A phenylalanine lies among valine, leucine and methionine side chains on this target, an archaeal cupin type-2 domain-containing protein, in a largely nonpolar site that also includes a few charged residues.

Target sequence: MRKVKPSKLKWQDTGHGYSRKVLMLVNNSVKKTCKVQFVSILPNTTVITHYHKGQSELEYVLTGSGTVRSGKQIIRLRPGTMFIVEPDERHEVKSGRKGLLLFVTKANYSDDTEWLE

Starting design, a 92-residue minibinder: SDDEEVLEKFAFMMMVLLDMYSAFRNDPKVQKILEKQARSLIKKVREFLEDGDESKIKKQLKSTKKVLQKIAKKYFGKGSASELLFPFFLFN

Predicted structure:
Amino acid sequence: MRKVKPSKLKWQDTGHGYSRKVLMLVNNSVKKTCKVQFVSILPNTTVITHYHKGQSELEYVLTGSGTVRSGKQIIRLRPGTMFIVEPDERHEVKSGRKGLLLFVTKANYSDDTEWLE
Amino acid sequence: SDDEEVLEKFAFMMMVLLDMYSAFRNDPKVQKILEKQARSLIKKVREFLEDGDESKIKKQLKSTKKVLQKIAKKYFGKGSASELLFPFFLFN
């Protein structure tokens, strides 16, 4: 078994203002998929409102600043901020001047993203 | 165990934590406990990714499992909640 080193993994552009570096994708025999990744959002960028069917997320801010909005709720993002996106919860992320680097865990991962705009 | 097994166990523990966040969304005491466990797991997995030493993350995974089991027993002592958590840990 090989040691996982993040510096050897490649960033993959999503075309939506952010890139991802996938550390682990696990398929459980009971149909649960979990994805662990770094996410990098360019400075002054809006990842427009979207949601994922049945997927929940825990996101942890490593560096940078911004906001995340879900309906009327706004959370300010700074290093150490942790937030949870519930299944089917619509959310929008805006990065500040330093962009955002996030550590993201997705439970019941779905390749289906529904973009709203 | 190897690096892939550690990351797999971490991923499944985070899924259990997310399920418990939802189940206890209206209990701020439990929410704080879950947050502390998540932050500790993330810190330890980041350290593991940096230096390759699996001992601290393995210890944290065991500690978090015990905390979640205590919560399940306290709130569902005869109930299905503790049964839902145990199979999840056993298959990771």

That phenylalanine, the target's Phe103, meets Phe10 from the binder's first helix and Ile42 from its second. All structures and outcomes here are computed, not measured. Each variant mutates the best binder so far, the working design, and is compared with it; mutations carry forward only where stated.

## Variant 1

Tyr21Phe removes a hydroxyl from a first-helix ring resting on the target's Ile84. The predicted call: better. Phe21 keeps that contact and adds the target's Leu58, suggesting that a plain ring suits these aliphatic neighbours. The mutation joins the working design.

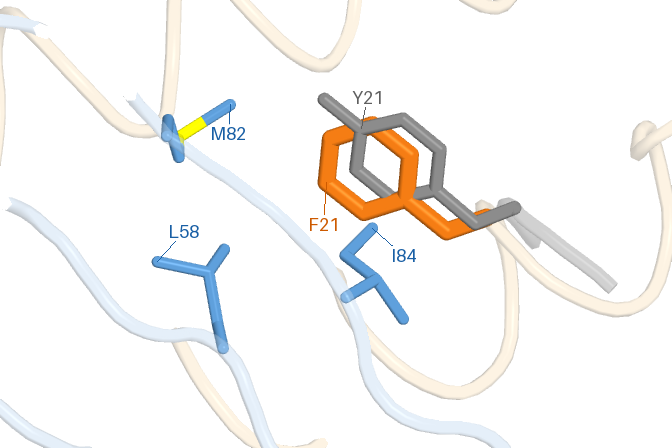
Tyr21Phe, with the old side chain gray, the new one orange, and target Leu58, Met82 and Ile84 blue. In every panel, a dashed line is a polar contact in that particular model; the description keeps to bonds found in a majority of the models.

## Variant 2

Glu4Leu, Leu7Phe and Ala11Asp alter the first helix, where Glu4 pairs with target Arg2, Leu7 touches target Val4 and Met24, and Ala11 meets target Cys34. This variant is predicted to bind far less tightly. No reliable complex emerges. Burying aspartate is a plausible cause, as are the lost salt bridge and the bulkier ring.

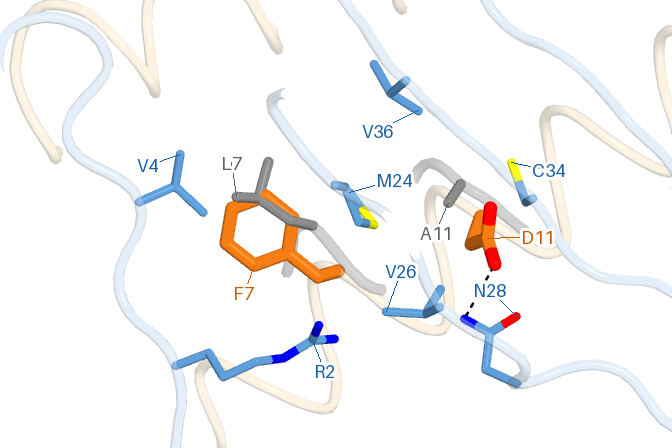
Ala11Asp and Leu7Phe with target Val4, Met24 and Cys34.

## Variant 3

Arg39Lys replaces a second-helix residue that leans on target Tyr60 and hydrogen-bonds to the backbone of target Gly80. On this prediction, binding would be about the same. Lysine preserves both interactions, so either long cationic side chain seems adequate.

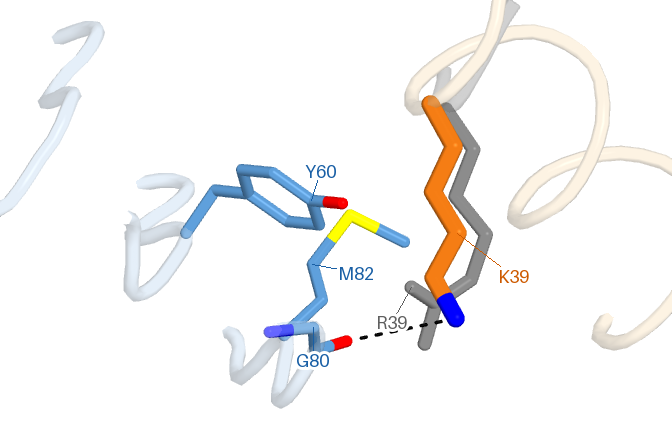
Arg39Lys with target Tyr60, Gly80 and Met82.

## Variant 4

Asp19Tyr changes a first-helix carboxylate that grazes target Lys32. The computed verdict: worse. Tyrosine finds no lasting partner, and binder Phe12 loses target Asn28. The aspartate may offer useful electrostatic attraction even without close packing.

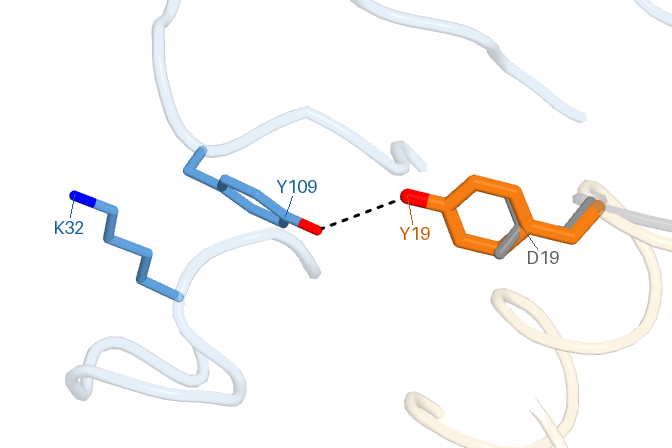
Asp19Tyr with target Lys32 and Tyr109.

## Variant 5

Phe12Met, Ile42Val and Arg46Lys span both helices. Phe12 touches target Val26 and Asn28, Ile42 target Tyr60 and Phe103, and Arg46 target Leu62. As modelled, the variant may well bind as tightly as the working design. Met12 only brushes the ring's former partners, while Val42 and Lys46 keep their contacts, as befits conservative replacements.

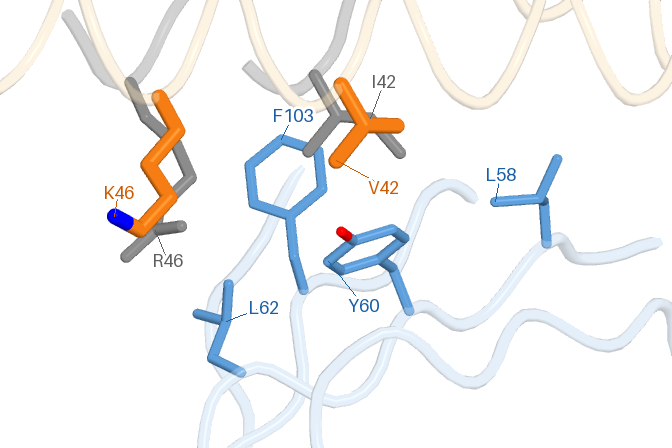
Ile42Val and Arg46Lys with target Tyr60, Leu62 and Phe103.

## Variant 6

Ala38Glu replaces a second-helix methyl group facing target Met82. On this prediction, binding would be much weaker. The binder has no dependable placement, probably because a long, charged side chain fits poorly where the helix lies close to a nonpolar surface.

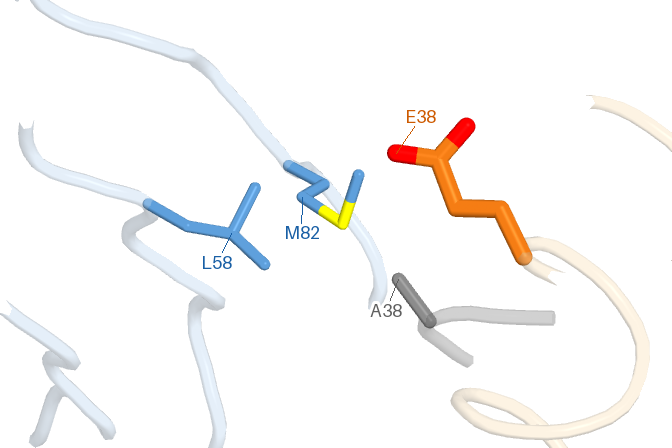
Ala38Glu with target Leu58 and Met82.

## Variant 7

Leu18Met, Ser22Ala and Ser63Lys come together. In the first helix, Leu18 lies against target Ser56, Glu57, Leu58 and Ile84, and Ser22 skims target Glu86; Ser63, in the third, has no regular partner. The predicted call: no real difference. Met18 trades Ile84 for target Thr105 and Ala107, while Ala22 and Lys63 make no lasting contact. A flexible nonpolar chain apparently stands in for leucine.

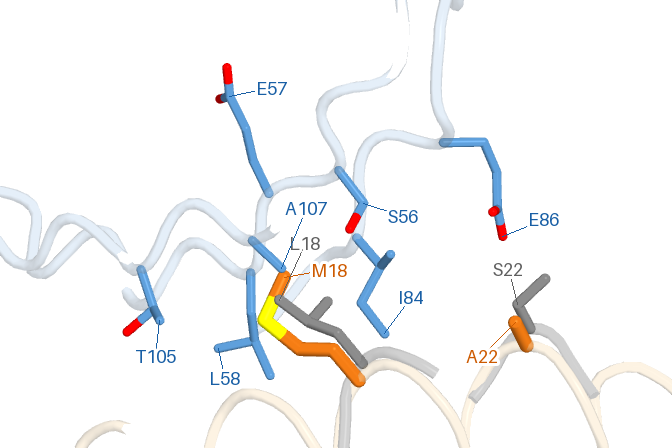
Leu18Met and Ser22Ala with target Leu58, Ile84, Glu86 and Ala107.

## Variant 8

Ala11Pro, Phe12Ile and Ile42Leu change the residues facing, respectively, target Cys34, target Val26 and Asn28, and target Tyr60 and Phe103. Taken together, they are expected to loosen binding greatly. Pro11 adds Val26, Ile12 makes only glancing contacts, and Leu42 keeps its partners. The binder shifts, however, and its Leu7, Glu8 and Phe10 each lose a contact. Proline may distort the first helix, though its effect is not isolated.

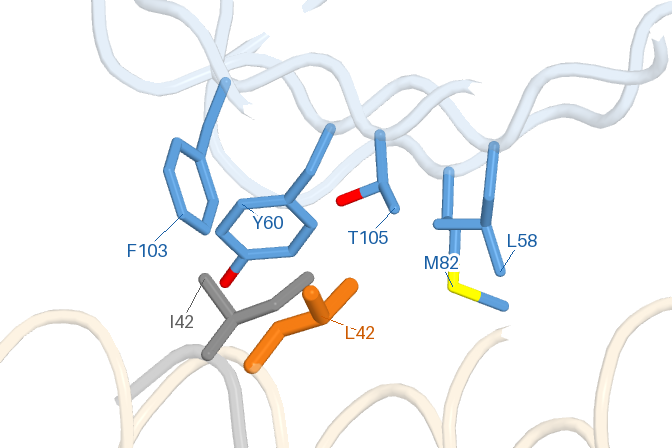
Ile42Leu with target Tyr60, Met82 and Phe103.

## Variant 9

Ser1Glu, Arg25Lys and Glu35Leu affect a terminal serine brushing target Met1, a loop arginine paired with target Glu86, and a second-helix glutamate on target Met82. On this prediction, binding would be weaker. Glu1 hydrogen-bonds to the Met1 backbone and Leu35 retains Met82, but Lys25 drops the salt bridge. Binder Ala11 and Met15 also lose target Cys34 and Ala107, respectively, so the cost may be shared.

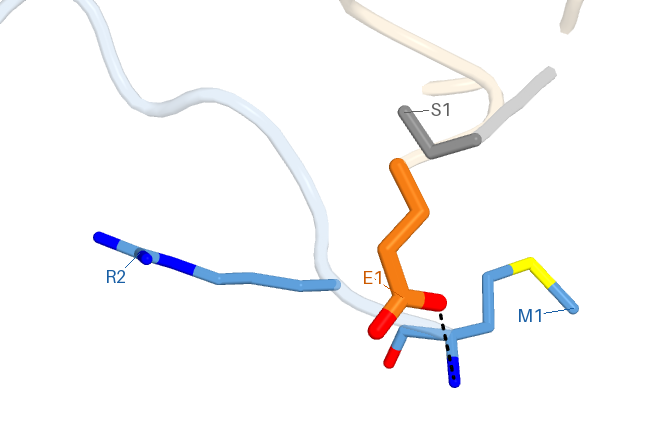
Ser1Glu with target Met1 and Arg2.

## Variant 10

Leu18Arg replaces the leucine lying against target Ser56, Glu57, Leu58 and Ile84. The computed verdict: far worse. No credible bound arrangement remains. Despite the nearby glutamate, this spot probably demands nonpolar packing and cannot repay the cost of stripping water from arginine.

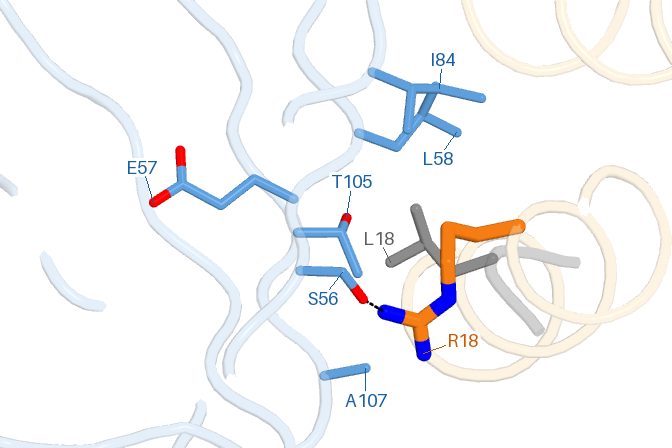
Leu18Arg with target Ser56, Glu57, Leu58 and Ile84.

## Variant 11

Asp3Glu and Phe10Arg alter the first helix, where Asp3 touches target Lys3 and Phe10 covers target Val36 and Phe103. The variant is predicted to bind far less tightly, and its position on the target becomes uncertain. Swapping a ring for a charge on nonpolar ground seems a likelier cause than lengthening an acid.

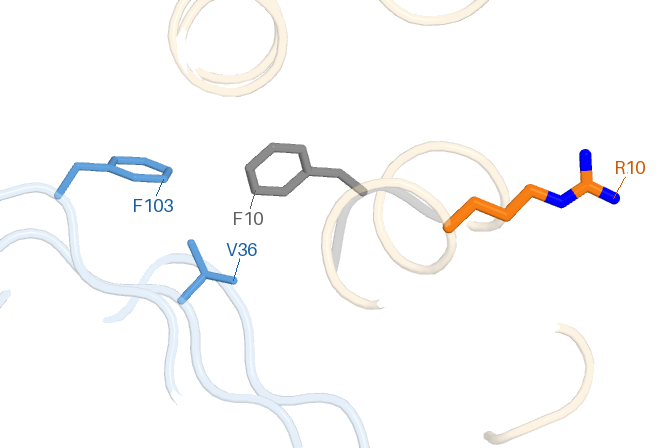
Phe10Arg, with the variant laid onto the earlier design's pose, beside target Val36 and Phe103.

## Variant 12

Met14Trp, Leu18Ser and Ile42Tyr change three nonpolar residues. First-helix Met14 touches target Leu58 and Thr105, Leu18 the patch around Leu58, and Ile42 target Tyr60 and Phe103. On this prediction, binding would be much weaker. No convincing complex results. Two large rings may crowd the interface while serine leaves a gap.

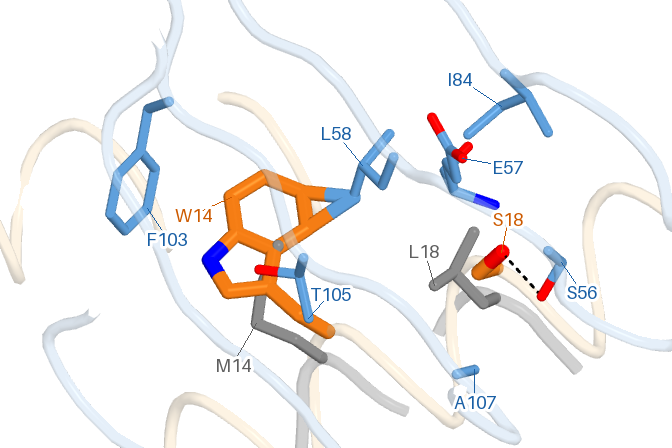
Leu18Ser and Met14Trp with target Leu58, Ile84, Phe103 and Thr105.

## Variant 13

Phe12Ile, now by itself, removes the ring resting on target Val26 and Asn28. The predicted call: about the same. Isoleucine holds no lasting contact, so that packing appears dispensable, and suspicion in variant 8 moves toward the other mutations.

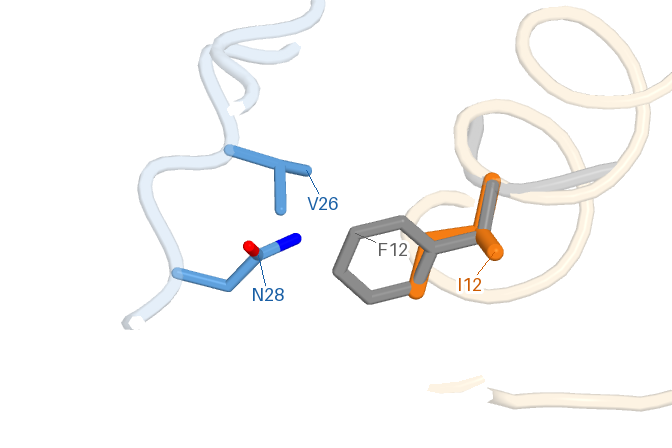
Phe12Ile with target Val26 and Asn28.

## Variant 14

Leu18Tyr and Leu49Gln replace one leucine on the target's Leu58 patch and another, in the second helix, on target Pro6. The pair is expected to bind much less tightly. The binder finds no trustworthy fit. Tyrosine may be too bulky and glutamine too polar, but their effects cannot be separated.

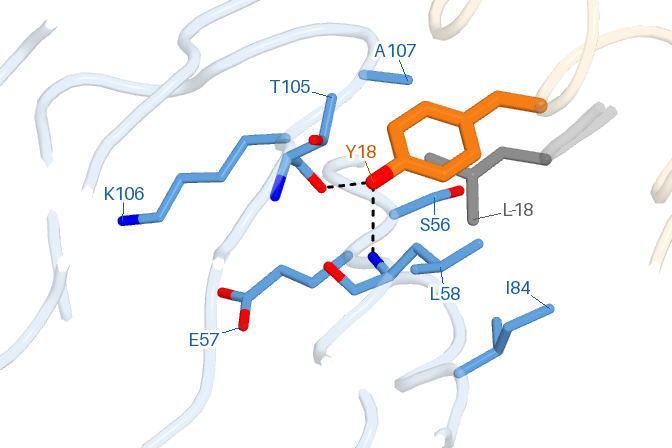
Leu18Tyr with target Glu57, Leu58, Ile84 and Ala107.

## Variant 15

Met14Asn shortens the side chain spanning target Leu58 and Thr105. On this prediction, it would make binding weaker. Asparagine retains only Thr105, suggesting that methionine's nonpolar reach to Leu58 matters.

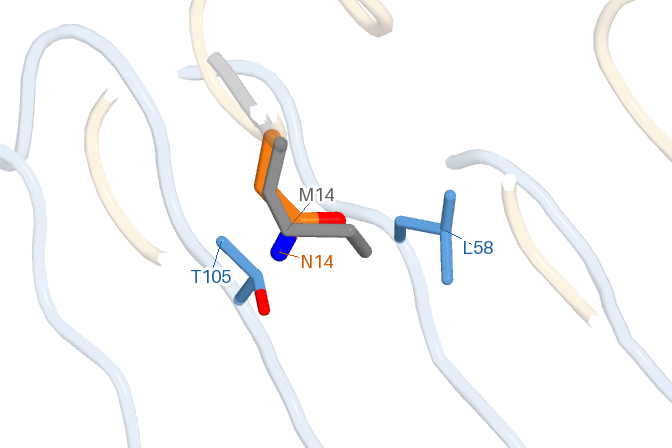
Met14Asn with target Leu58 and Thr105.

## Variant 16

Arg25Lys, Arg46Leu and Glu50Asp change the partner of target Glu86, the second-helix residue on target Leu62, and a glutamate without regular target contact. The computed verdict: better. Leu46 settles against target Phe38 and Phe103, while Lys25 and Asp50 hold no steady contact. Leucine on aromatic rings is the likeliest gain, though it is not tested alone. Binder Val45 also reaches Phe103, but does so in unimproved variants too. All three mutations carry forward.

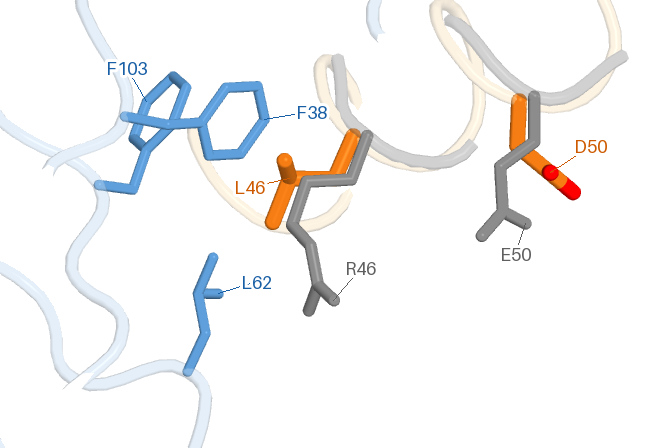
Arg46Leu and Glu50Asp with target Phe38, Leu62 and Phe103.

## Variant 17

Leu90Asn alters a loop residue near the binder's end that has no stable target contact. Taken alone, it is predicted to leave binding about as tight. Asparagine likewise stays off the interface, which probably explains the indifference.

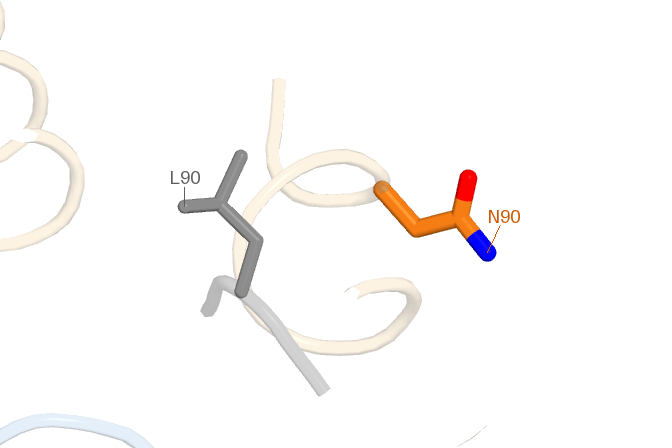
Leu90Asn, with the old binder laid onto the new pose and no target residue close enough to draw.

## Variant 18

Ala11Tyr, Leu49Gln and Asn92Asp replace the alanine on target Cys34, the leucine on target Val4 and Pro6, and an unengaged terminal residue. On this prediction, binding would be far weaker. Tyr11 touches target Met24, Val26, Cys34 and Val36 and hydrogen-bonds to the Met24 backbone, while Gln49 meets target Pro6 and Leu23. Yet binder Asp2 and Asp3 lose their hold on the target's N-terminal segment. The ring may pry the helix end away, although Leu49Gln, shared with variant 14, could also be responsible.

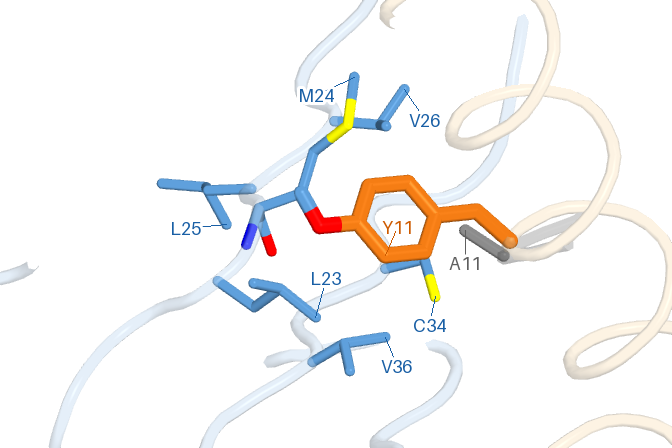
Ala11Tyr with target Met24, Val26, Cys34 and Val36.

## Variant 19

Glu8Lys reverses a first-helix charge beside target Val26, and Phe86Lys replaces a fourth-helix ring with no regular target partner. The predicted call: better. Lys8 merely grazes target Met24 and Val26, Lys86 remains unengaged, and binder Phe12 gains target Asn27. These contacts do not clearly explain the improvement. Both mutations are kept.

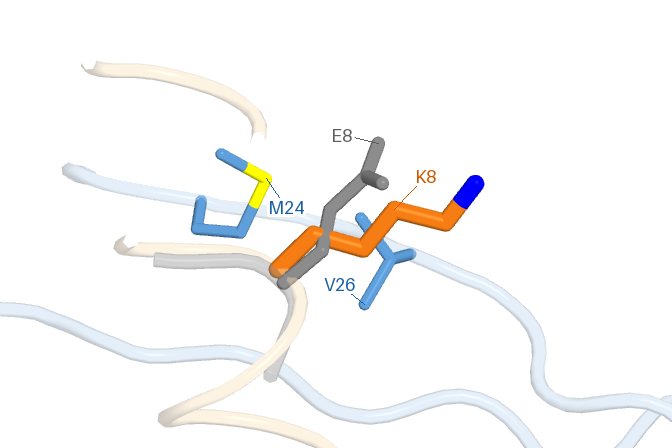
Glu8Lys with target Met24 and Val26.

## The resulting design

Variant 19 is the best overall and is predicted to bind far better than the start. It carries Glu8Lys, Tyr21Phe, Arg25Lys, Arg46Leu, Glu50Asp and Phe86Lys, and its interface is modelled with confidence.

Final sequence: SDDEEVLKKFAFMMMVLLDMFSAFKNDPKVQKILEKQARSLIKKVLEFLDDGDESKIKKQLKSTKKVLQKIAKKYFGKGSASELLKPFFLFN

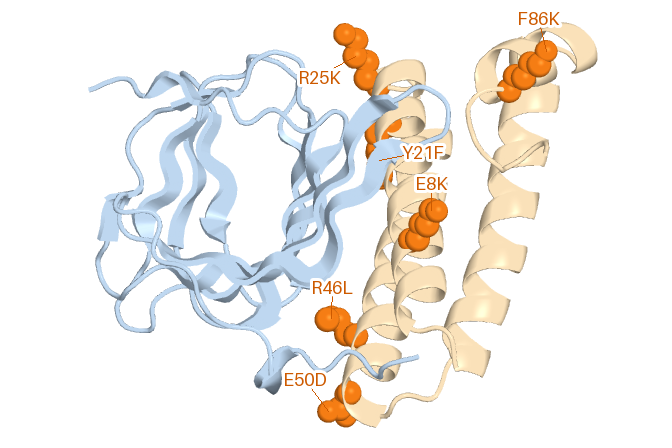
The whole final complex, with the target pale blue, the binder pale orange, and side chains that differ from the start as orange spheres.

## What the target wants

The predictions favor two helices presenting a nonpolar face. On the first, binder Phe10 covers target Val36 and Phe103, a small Ala11 sits against target Cys34, and Met14 reaches target Leu58. Position 18 suits leucine or methionine, and position 21 prefers phenylalanine to tyrosine. On the second helix, the favored residues are alanine at 38 against target Met82, isoleucine or valine at 42, and probably leucine at 46 and 49, the former against target Phe38 and Phe103.

Around this core, the models accept arginine or lysine at binder position 39, prefer aspartate to tyrosine at 19, and tolerate change at 12 and 90. They disfavor shortening Met14 to asparagine and placing a charge at 18 or 38. Combined mutations also warn, less directly, against charge at 10 or 11, proline in the first helix, and large rings at 11, 14, 18 or 42.